Researcher: The target is a bacterial transcriptional regulator, with this sequence: MELDDLRGHAESAAALLKSLANADRLLLLCQLMAGEKSVSELEALTGVRQPTLSQQLGVLRGEGLVATRRDGKWIYYSIASAEALAMLSALYALYCAPGKDEGGR

The starting binder is a nanobody: DVQLVESGGGLVQPGGSLRLSCAASGRTSNTFYMGWFRQAPGKEREFIGAIIIEYGITYYALSEKGRFTISRDNSKNTLYLQMNSLRPEDTAVYYCAAHVVSDDGDKVTTYWGQGTLVTVSS

Predicted complex (target, then binder):
Amino acid sequence: MELDDLRGHAESAAALLKSLANADRLLLLCQLMAGEKSVSELEALTGVRQPTLSQQLGVLRGEGLVATRRDGKWIYYSIASAEALAMLSALYALYCAPGKDEGGR
Amino acid sequence: DVQLVESGGGLVQPGGSLRLSCAASGRTSNTFYMGWFRQAPGKEREFIGAIIIEYGITYYALSEKGRFTISRDNSKNTLYLQMNSLRPEDTAVYYCAAHVVSDDGDKVTTYWGQGTLVTVSS
């Protein structure tokens, strides 16, 4: 692997880690691991209230980690990054493994 | 468009095992995630688990206590759900889903199969 290629990979990985370094964004992404959810579902499941909810979803969308689908007046969010999903699954296994801290995360 | 067809459902006794299959066809190259869901009569659809296609990483709902295993045959575009130690409460229609990202990364579309019925009864 060329040094320039390795540096590019490191920059991409660092950007992803920076995007994930926020508890509210992690909560939102964790709910999306099971599939798309509307804004109201995300609020109910995470307890993240407006205006923070919209702000954090905007960050995730702007960074390409989530995508939207409009169905009439409803907006649904989905994870759009396989890399983010892979990192979330690892974090989930490390922090939320069965028998550790039920309800943790 | 992606087409998903589940198979392998049927009647099984408590304590038994089944392996469900989900064959994907059509335009599958942008599929990044495939997963299993189920819906029992009168209940909401429940997530079971999924595989991240590119990395082969599986993850499961917290409610799954190690009785189910997801695997995939890359050469056949087929997702599997191995179910062991089945109980009557596992009776449900089991659905396969695929998340496909658009070429520009802008949209995610979810495709669903028609479902396969699993009945766990003496």
């Amino acid at each position: 692997m060329e040094l320039d290629d390795l540096r590019g990979h490191a920059e991409s990985a660092a950007a992803l880690l920076k995007s994930l370094a926020n508890a509210d964004r992690l909560l939102l992404l964790c709910q999306l691991m099971a599939g798309e959810k509307s804004v109201s579902e995300l609020e109910a499941l995470t307890g993240v209230r407006q205006p923070t909810l919209s702000q954090q979803l905007g960050v995730l969308r702007g960074e390409g980690l989530v995508a939207t689908r409009r169905d009439g007046k409803w907006i649904y969010y989905s994870i759009a990054s396989a890399e983010a999903l892979a990192m979330l699954s690892a974090l989930y296994a490390l922090y939320c493994a069965p028998g550790k801290d039920e309800g943790g995360r | 468009d992606v087409q998903l067809v589940e198979s392998g459902g049927g009647l099984v006794q408590p304590g038994g095992s089944l392996r469900l299959s989900c064959a994907a066809s059509g335009r599958t190259s942008n599929t990044f995630y495939m997963g299993w869901f189920r819906q029992a009569p009168g209940k909401e659809r429940e997530f079971i688990g999924a595989i991240i296609i590119e990395y082969g990483i599986t993850y499961y709902a917290l409610s799954e206590k190690g009785r189910f295993t997801i695997s995939r045959d890359n050469s056949k575009n087929t997702l599997y759900l191995q179910m062991n130690s089945l109980r009557p409460e596992d009776t449900a229609v089991y659905y396969c889903a695929a998340h496909v990202v658009s070429d520009d990364g802008d949209k995610v579309t979810t495709y669903w199969g028609q479902g396969t019925l699993v009945t766990v009864s003496s």

Modeller: Every gain, loss or tie described here, like every structure, is computed rather than measured.

Researcher: Judge the Y59T mutant, in the binder's CDR2, numbering sequentially along each chain. Does binding drop?

Modeller: Yes, predicted binding drops sharply. The binder's Tyr59 hydrogen-bonds to the backbone of target Met33 and lies against Met33, Leu85 and Ser89, all in helices. With threonine, no reliable binding position emerges. Threonine has a hydroxyl too, but is probably too short to reach that backbone or cover the same surface. Tyr59 stays.

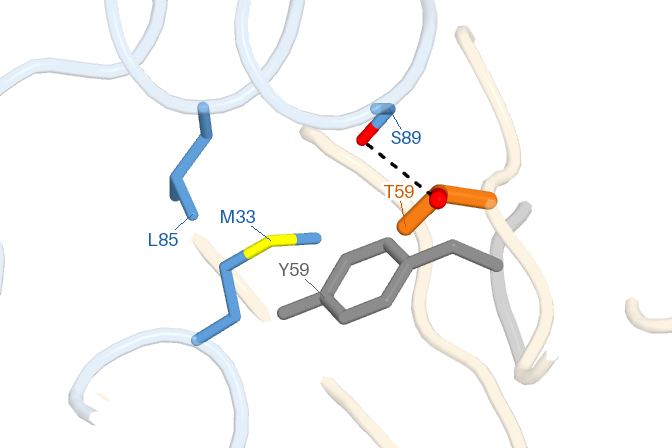
Y59T beside target Met33, Leu85 and Ser89, with the old side chain gray, the new one orange and the target's residues blue. Here and below, any dashes link polar atoms that lie close in one sampled model; only those that persist from model to model count as bonds in the text.

Researcher: Does Y55I, also in CDR2, bind more tightly than the starting design?

Modeller: No, binding is predicted to be much weaker. The binder's Tyr55 rests on target Ala82 and Glu83 and hydrogen-bonds to the glutamate, whereas the mutant cannot be placed with confidence. Isoleucine offers neither a flat ring nor a polar group, which suggests that hydrophobic bulk alone is not enough here.

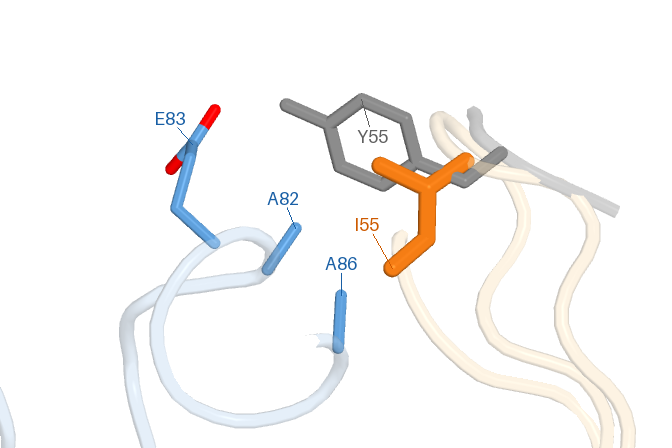
Y55I laid onto the earlier design's pose, with target Ala82, Glu83 and Ala86.

Researcher: If we introduce Y59V, should we expect the binder to improve?

Modeller: No, expect a steep decline. The tyrosine's contacts with target Met33, Leu85 and Ser89 again give way to an uncertain complex. Valine is roughly a nonpolar threonine, so a short, branched side chain seems inadequate whatever its polarity.

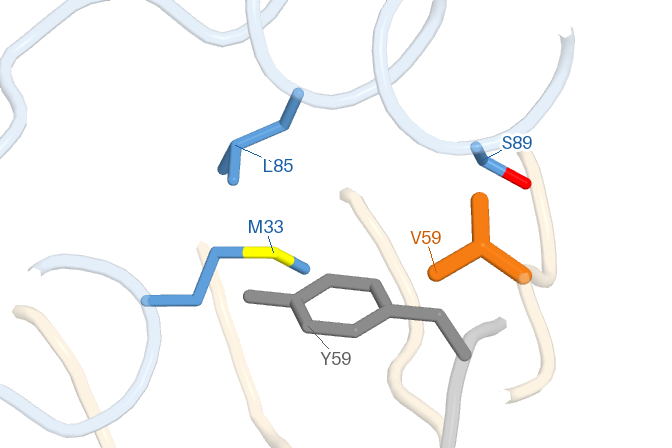
Y59V with target Met33, Leu85 and Ser89.

Researcher: Does F32L, in CDR1, give the target a stronger partner?

Modeller: Yes, a far stronger one in the prediction. The binder's Phe32 touches target Ala80, Ala82 and Leu85, and leucine keeps just the alanines. Elsewhere, binder Tyr33 gains a hydrogen bond to the backbone of target Gly35, while binder Ile57 leaves target Ala86. A smaller hydrophobic side chain may settle more easily where the target's loop meets its helix. This mutant becomes the best design so far.

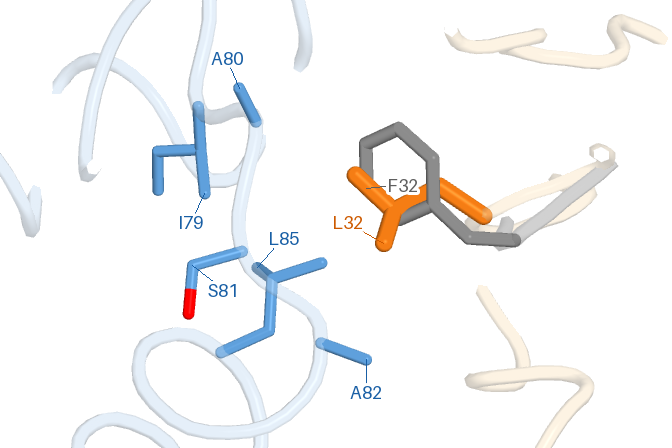
F32L with target Ile79, Ala80, Ser81, Ala82 and Leu85.

Researcher: Any binding penalty from adding Y55S?

Modeller: Yes, a large predicted penalty. In the best design so far, Tyr55 covers target Ala82, Glu83 and Ala86 and hydrogen-bonds to Glu83. Serine leaves the binder without a dependable placement. Its hydroxyl sits close to the backbone, so it probably cannot stand in for one carried at the end of a ring.

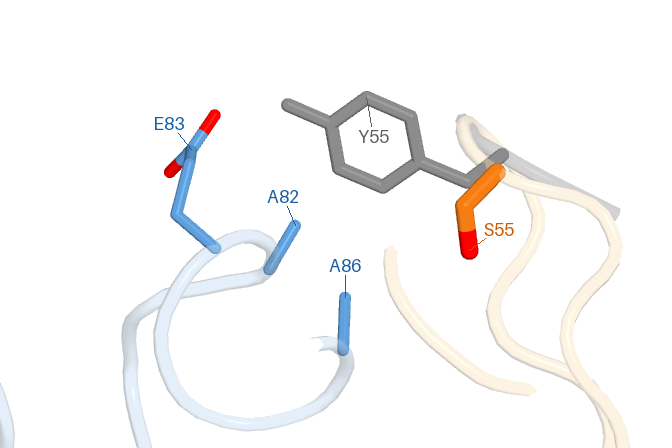
Y55S laid onto the earlier design's pose, with target Ala82, Glu83 and Ala86.

Researcher: Good or bad for binding: Y55N together with Y59T?

Modeller: Very bad, as modelled. The binder gives up the rings that hydrogen-bond to target Glu83 and Met33, and no convincing complex forms. Y59T alone is already very costly in the starting design, so this says little about asparagine at 55.

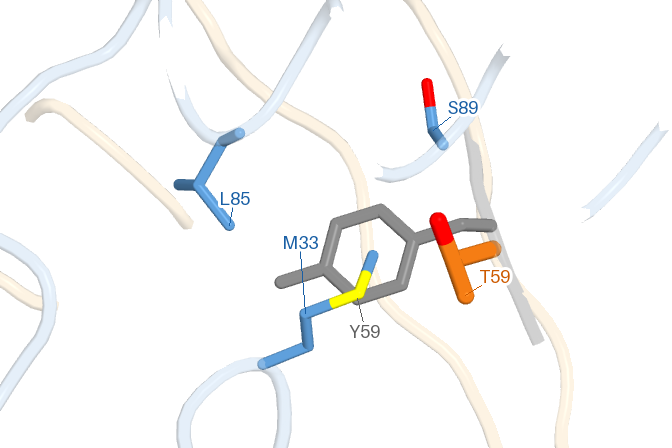
The Y59T change of the pair, laid onto the earlier design's pose, with target Met33, Leu85 and Ser89.

Researcher: Judge Y55V: does binding drop?

Modeller: Yes, computed binding drops a long way. Valine only grazes target Ala86, losing the tyrosine's contacts with Ala82 and Glu83, hydrogen bond included. Other contacts appear: binder Leu32 meets target Ile79, binder His99 hydrogen-bonds to that residue's backbone, and binder Val108 meets target Ala67. They apparently cannot make up for the loss, so Tyr55 stays.

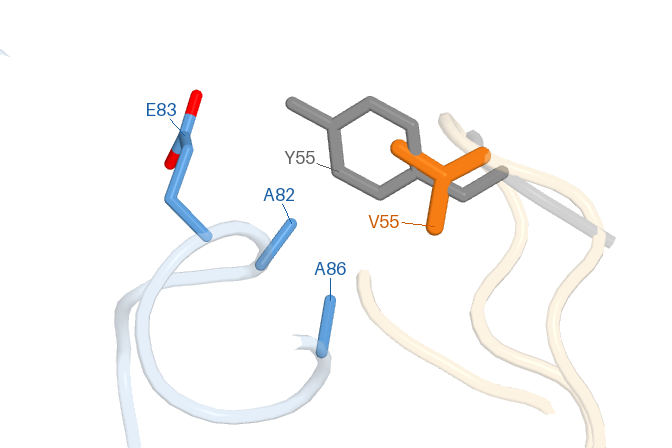
Y55V with target Ala82, Glu83 and Ala86.

Researcher: Does the mutant with L32Y and Y59F bind more tightly than the best design so far?

Modeller: No, its predicted binding is much weaker. Binder Phe59 still lies against target Met33, Leu85 and Ser89, but lacks the hydroxyl that bonds to the Met33 backbone. Binder Tyr32 keeps target Ala82, loses Ala80 and hydrogen-bonds to the Ile79 backbone. Binder Tyr33 also switches its hydrogen bond from the backbone of target Gly35 to that of Met33. The missing hydroxyl, the added bulk at 32 or both could be responsible, and neither change is kept.

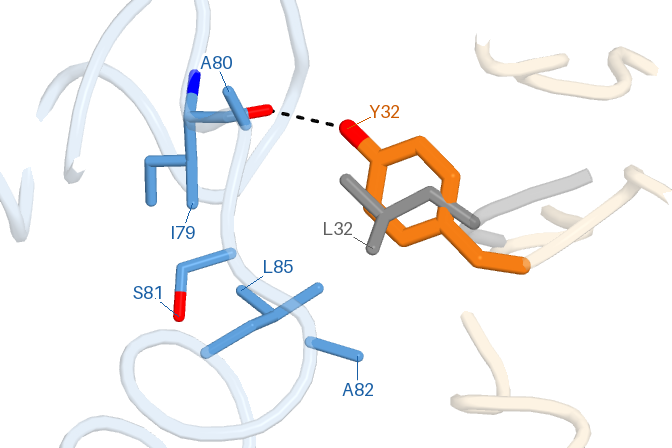
The L32Y change of the pair, with target Ile79, Ala80, Ser81, Ala82 and Leu85.

Researcher: If we introduce E54K in CDR2, should we expect an improvement?

Modeller: Yes, improvement is expected. The binder's Glu54 puts a negative charge near target Glu83, which is also negative. Lysine forms a salt bridge with Glu83 and leans on Ala82, so turning repulsion into attraction is the likely reason. Binder Leu32 also gains contact with target Ile79, and binder His99 hydrogen-bonds to the Ile79 backbone. E54K joins F32L in the best design so far.

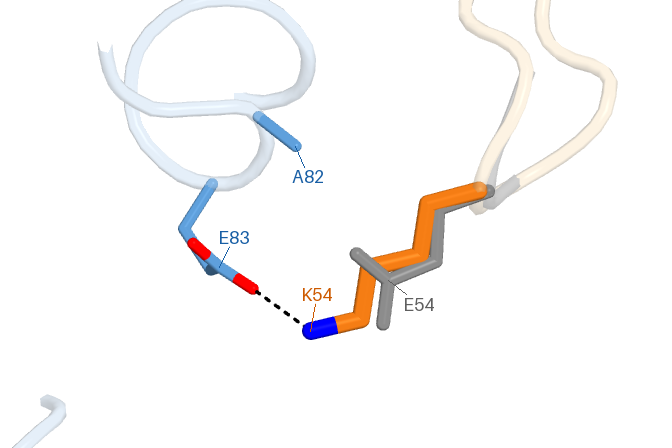
E54K with target Ala82 and Glu83.

Researcher: Does L32I give the target a stronger partner than that design?

Modeller: No, a roughly equivalent one by prediction. Binder Leu32 now touches target Ile79, Ala80, Ser81, Ala82 and Leu85, while isoleucine touches only Ala80 and Ala82. The tie suggests that a medium-sized aliphatic side chain over those alanines supplies most of what this position needs. Leucine stays.

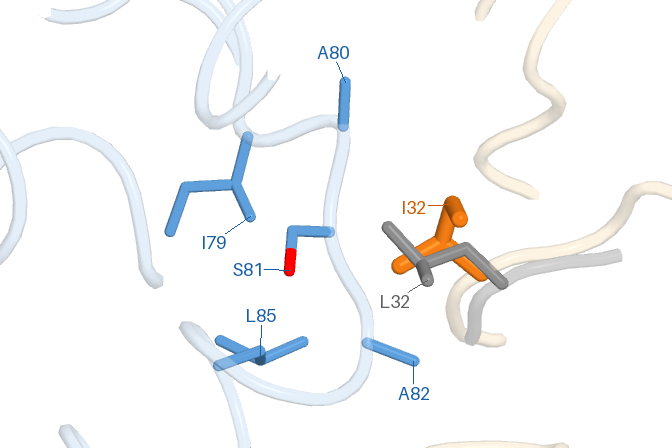
L32I with target Ile79, Ala80, Ser81, Ala82 and Leu85.

Researcher: Any binding penalty from D106R with V108A, both in CDR3?

Modeller: None; the pair is a predicted bonus. Beforehand, binder Asp106 only brushes target Ala67 and Thr68, and binder Val108 rests on target Ser78. Afterwards, Arg106 and Ala108 each form a backbone-to-backbone hydrogen bond with Thr68, in a target strand. Binder His99 adds a hydrogen bond to target Ser78, while binder Leu32 loses target Leu85. Since the Thr68 bonds use main-chain atoms, the new side chains may help indirectly, by letting CDR3 lie along the strand. Neither change can be credited alone, and both are carried forward.

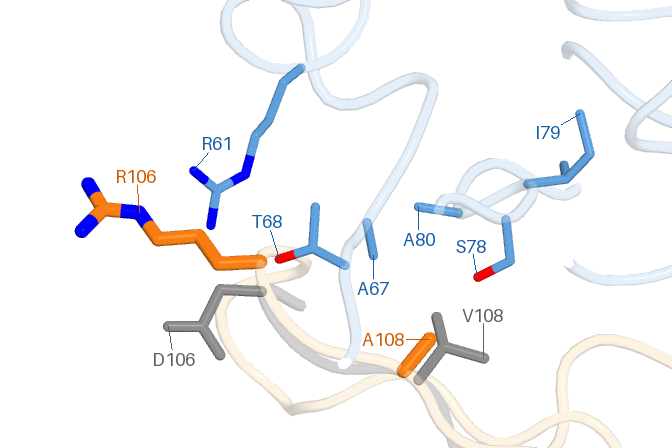
D106R and V108A with target Arg61, Ala67, Thr68, Ser78, Ile79 and Ala80.

Researcher: Good or bad for binding: H99L, in CDR3?

Modeller: Very bad, according to the prediction. The binder's His99 hydrogen-bonds to target Ser78 and the backbone of Ile79. Leucine makes no lasting contact with the target, and the binder shifts position. A nonpolar side chain cannot form those bonds, which probably help hold the binder in register. His99 stays.

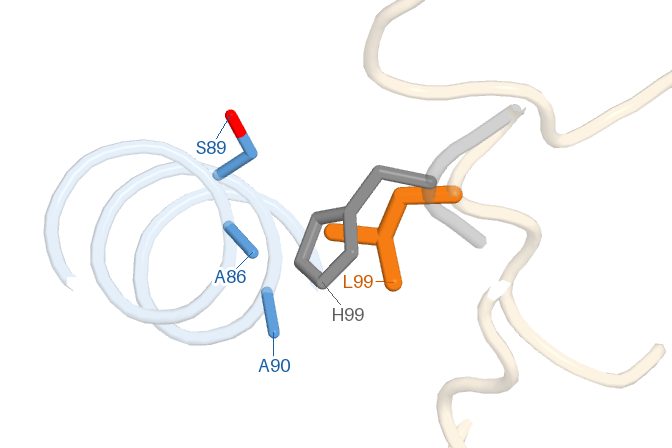
H99L with the old binder laid onto the new pose, showing target Ala86, Ser89 and Ala90.

Researcher: Judge Y59M combined with R106S: does binding drop?

Modeller: Yes, modelled binding drops. Binder Met59 still reaches target Met33, Leu85 and Ser89, but loses the hydrogen bond to the Met33 backbone. Binder Ser106 keeps the main-chain bond to target Thr68. The lost bond at 59 is a plausible cause, though removing the arginine may also matter. Neither change is kept.

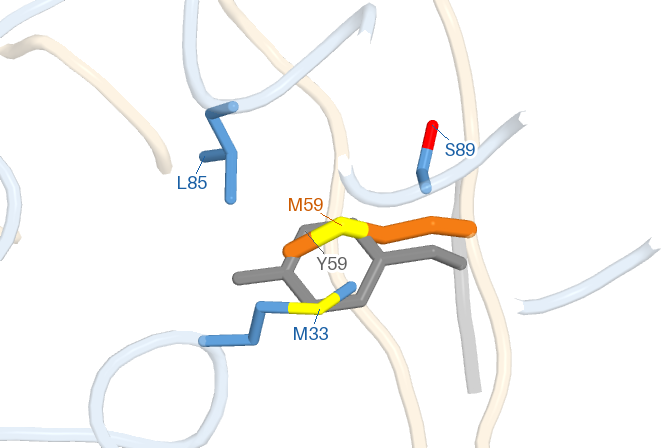
The Y59M change of the pair, with target Met33, Leu85 and Ser89.

Researcher: Does the mutant with Y33P, in CDR1, and R106Y bind more tightly than the best design so far?

Modeller: No, expected binding is far weaker. Binder Tyr33 sits against target Leu85, whereas proline only skims Leu85 and Ser89. Binder Tyr106 loses the bond to target Thr68 and finds no stable partner, and the binder moves on the target. Proline may distort CDR1, or tyrosine may fit poorly beside the strand, but their effects cannot be separated. Both are left out.

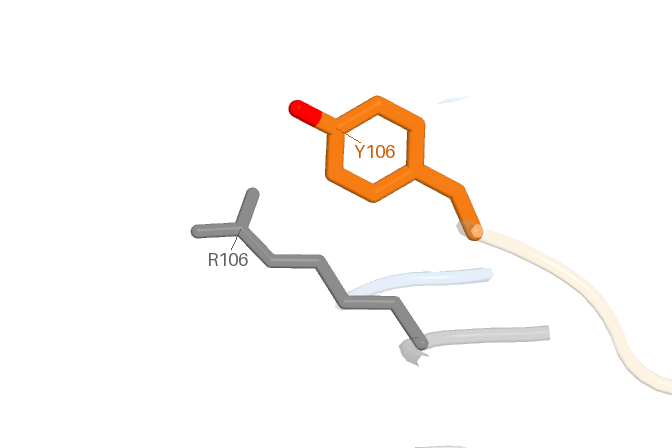
The R106Y change of the pair, with the old binder laid onto the new pose and no target residue near enough to draw.

Researcher: If we introduce Y55H, should we expect the binder to improve?

Modeller: No, expect no meaningful change. Like tyrosine, histidine lies on target Ala82 and Glu83 and hydrogen-bonds to Glu83. Set beside isoleucine, serine and valine, this suggests the position needs a flat ring that can donate a hydrogen bond. Tyr55 is retained.

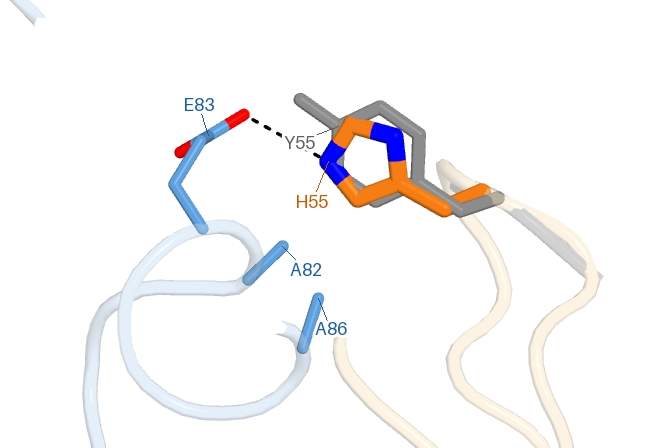
Y55H with target Ala82, Glu83 and Ala86.

Researcher: Does L32F, restoring the starting residue, give the target a stronger partner?

Modeller: No, a weaker one is predicted. In the best design so far, Leu32 touches target Ala80, Ser81 and Ala82. Phenylalanine keeps these and adds Ile79 and Leu85, so the contacts do not explain the decline. The result does agree with the earlier preference for leucine, which stays.

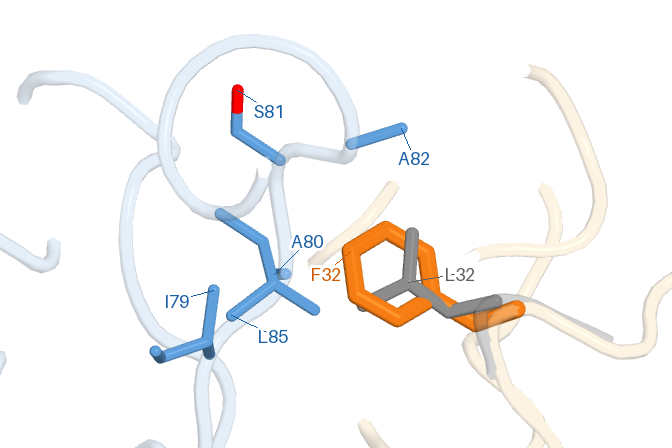
L32F with target Ile79, Ala80, Ser81, Ala82 and Leu85.

Researcher: Any binding penalty from Y59W?

Modeller: None predicted, and no bonus either. Tryptophan keeps the hydrogen bond to the backbone of target Met33, presumably through its ring NH, and covers Met33 and Leu85, though not Ser89. Binder Leu32 gains target Leu85, and binder Ile57 gains target Ala86. Another large ring with a donor seems able to do the tyrosine's job. Tyr59 stays.

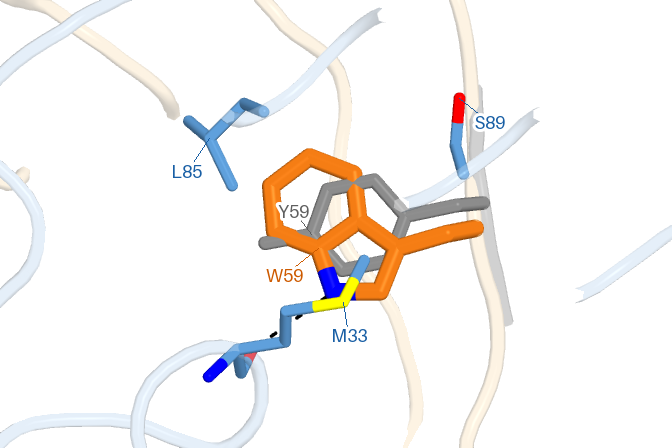
Y59W with target Met33, Leu85 and Ser89.

Researcher: Which design is best overall?

Modeller: The one carrying F32L, E54K, D106R and V108A, which is predicted to bind far better than the start: DVQLVESGGGLVQPGGSLRLSCAASGRTSNTLYMGWFRQAPGKEREFIGAIIIKYGITYYALSEKGRFTISRDNSKNTLYLQMNSLRPEDTAVYYCAAHVVSDDGRKATTYWGQGTLVTVSS

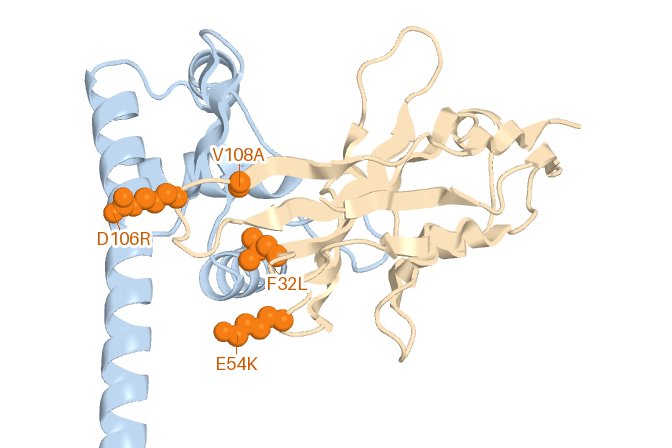
The whole final complex, with the target pale blue, the binder pale orange and the side chains of F32L, E54K, D106R and V108A as orange spheres.

Researcher: What does this target want from a binder?

Modeller: The predictions favor rings in CDR2 that both pack and donate a hydrogen bond: tyrosine or tryptophan at 59, facing target Met33 and Leu85, and tyrosine or histidine at 55, facing target Ala82 and Glu83. They favor lysine at 54 to pair with Glu83, and leucine or isoleucine at 32 over target Ala80 and Ala82. In CDR3, they favor His99 for its bonds to target Ser78 and Ile79, and Arg106 with Ala108, as a pair whose backbones meet target Thr68.

Binder Tyr33 and Ile52 add packing around target Leu85. In the framework, Phe37 and Phe47 meet target Ala34, and Leu62 meets target Tyr92. None of these is changed alone, so their preferences remain open.

The predictions argue against short or aliphatic side chains at 55 and 59, a negative charge at 54, phenylalanine at 32 and leucine at 99.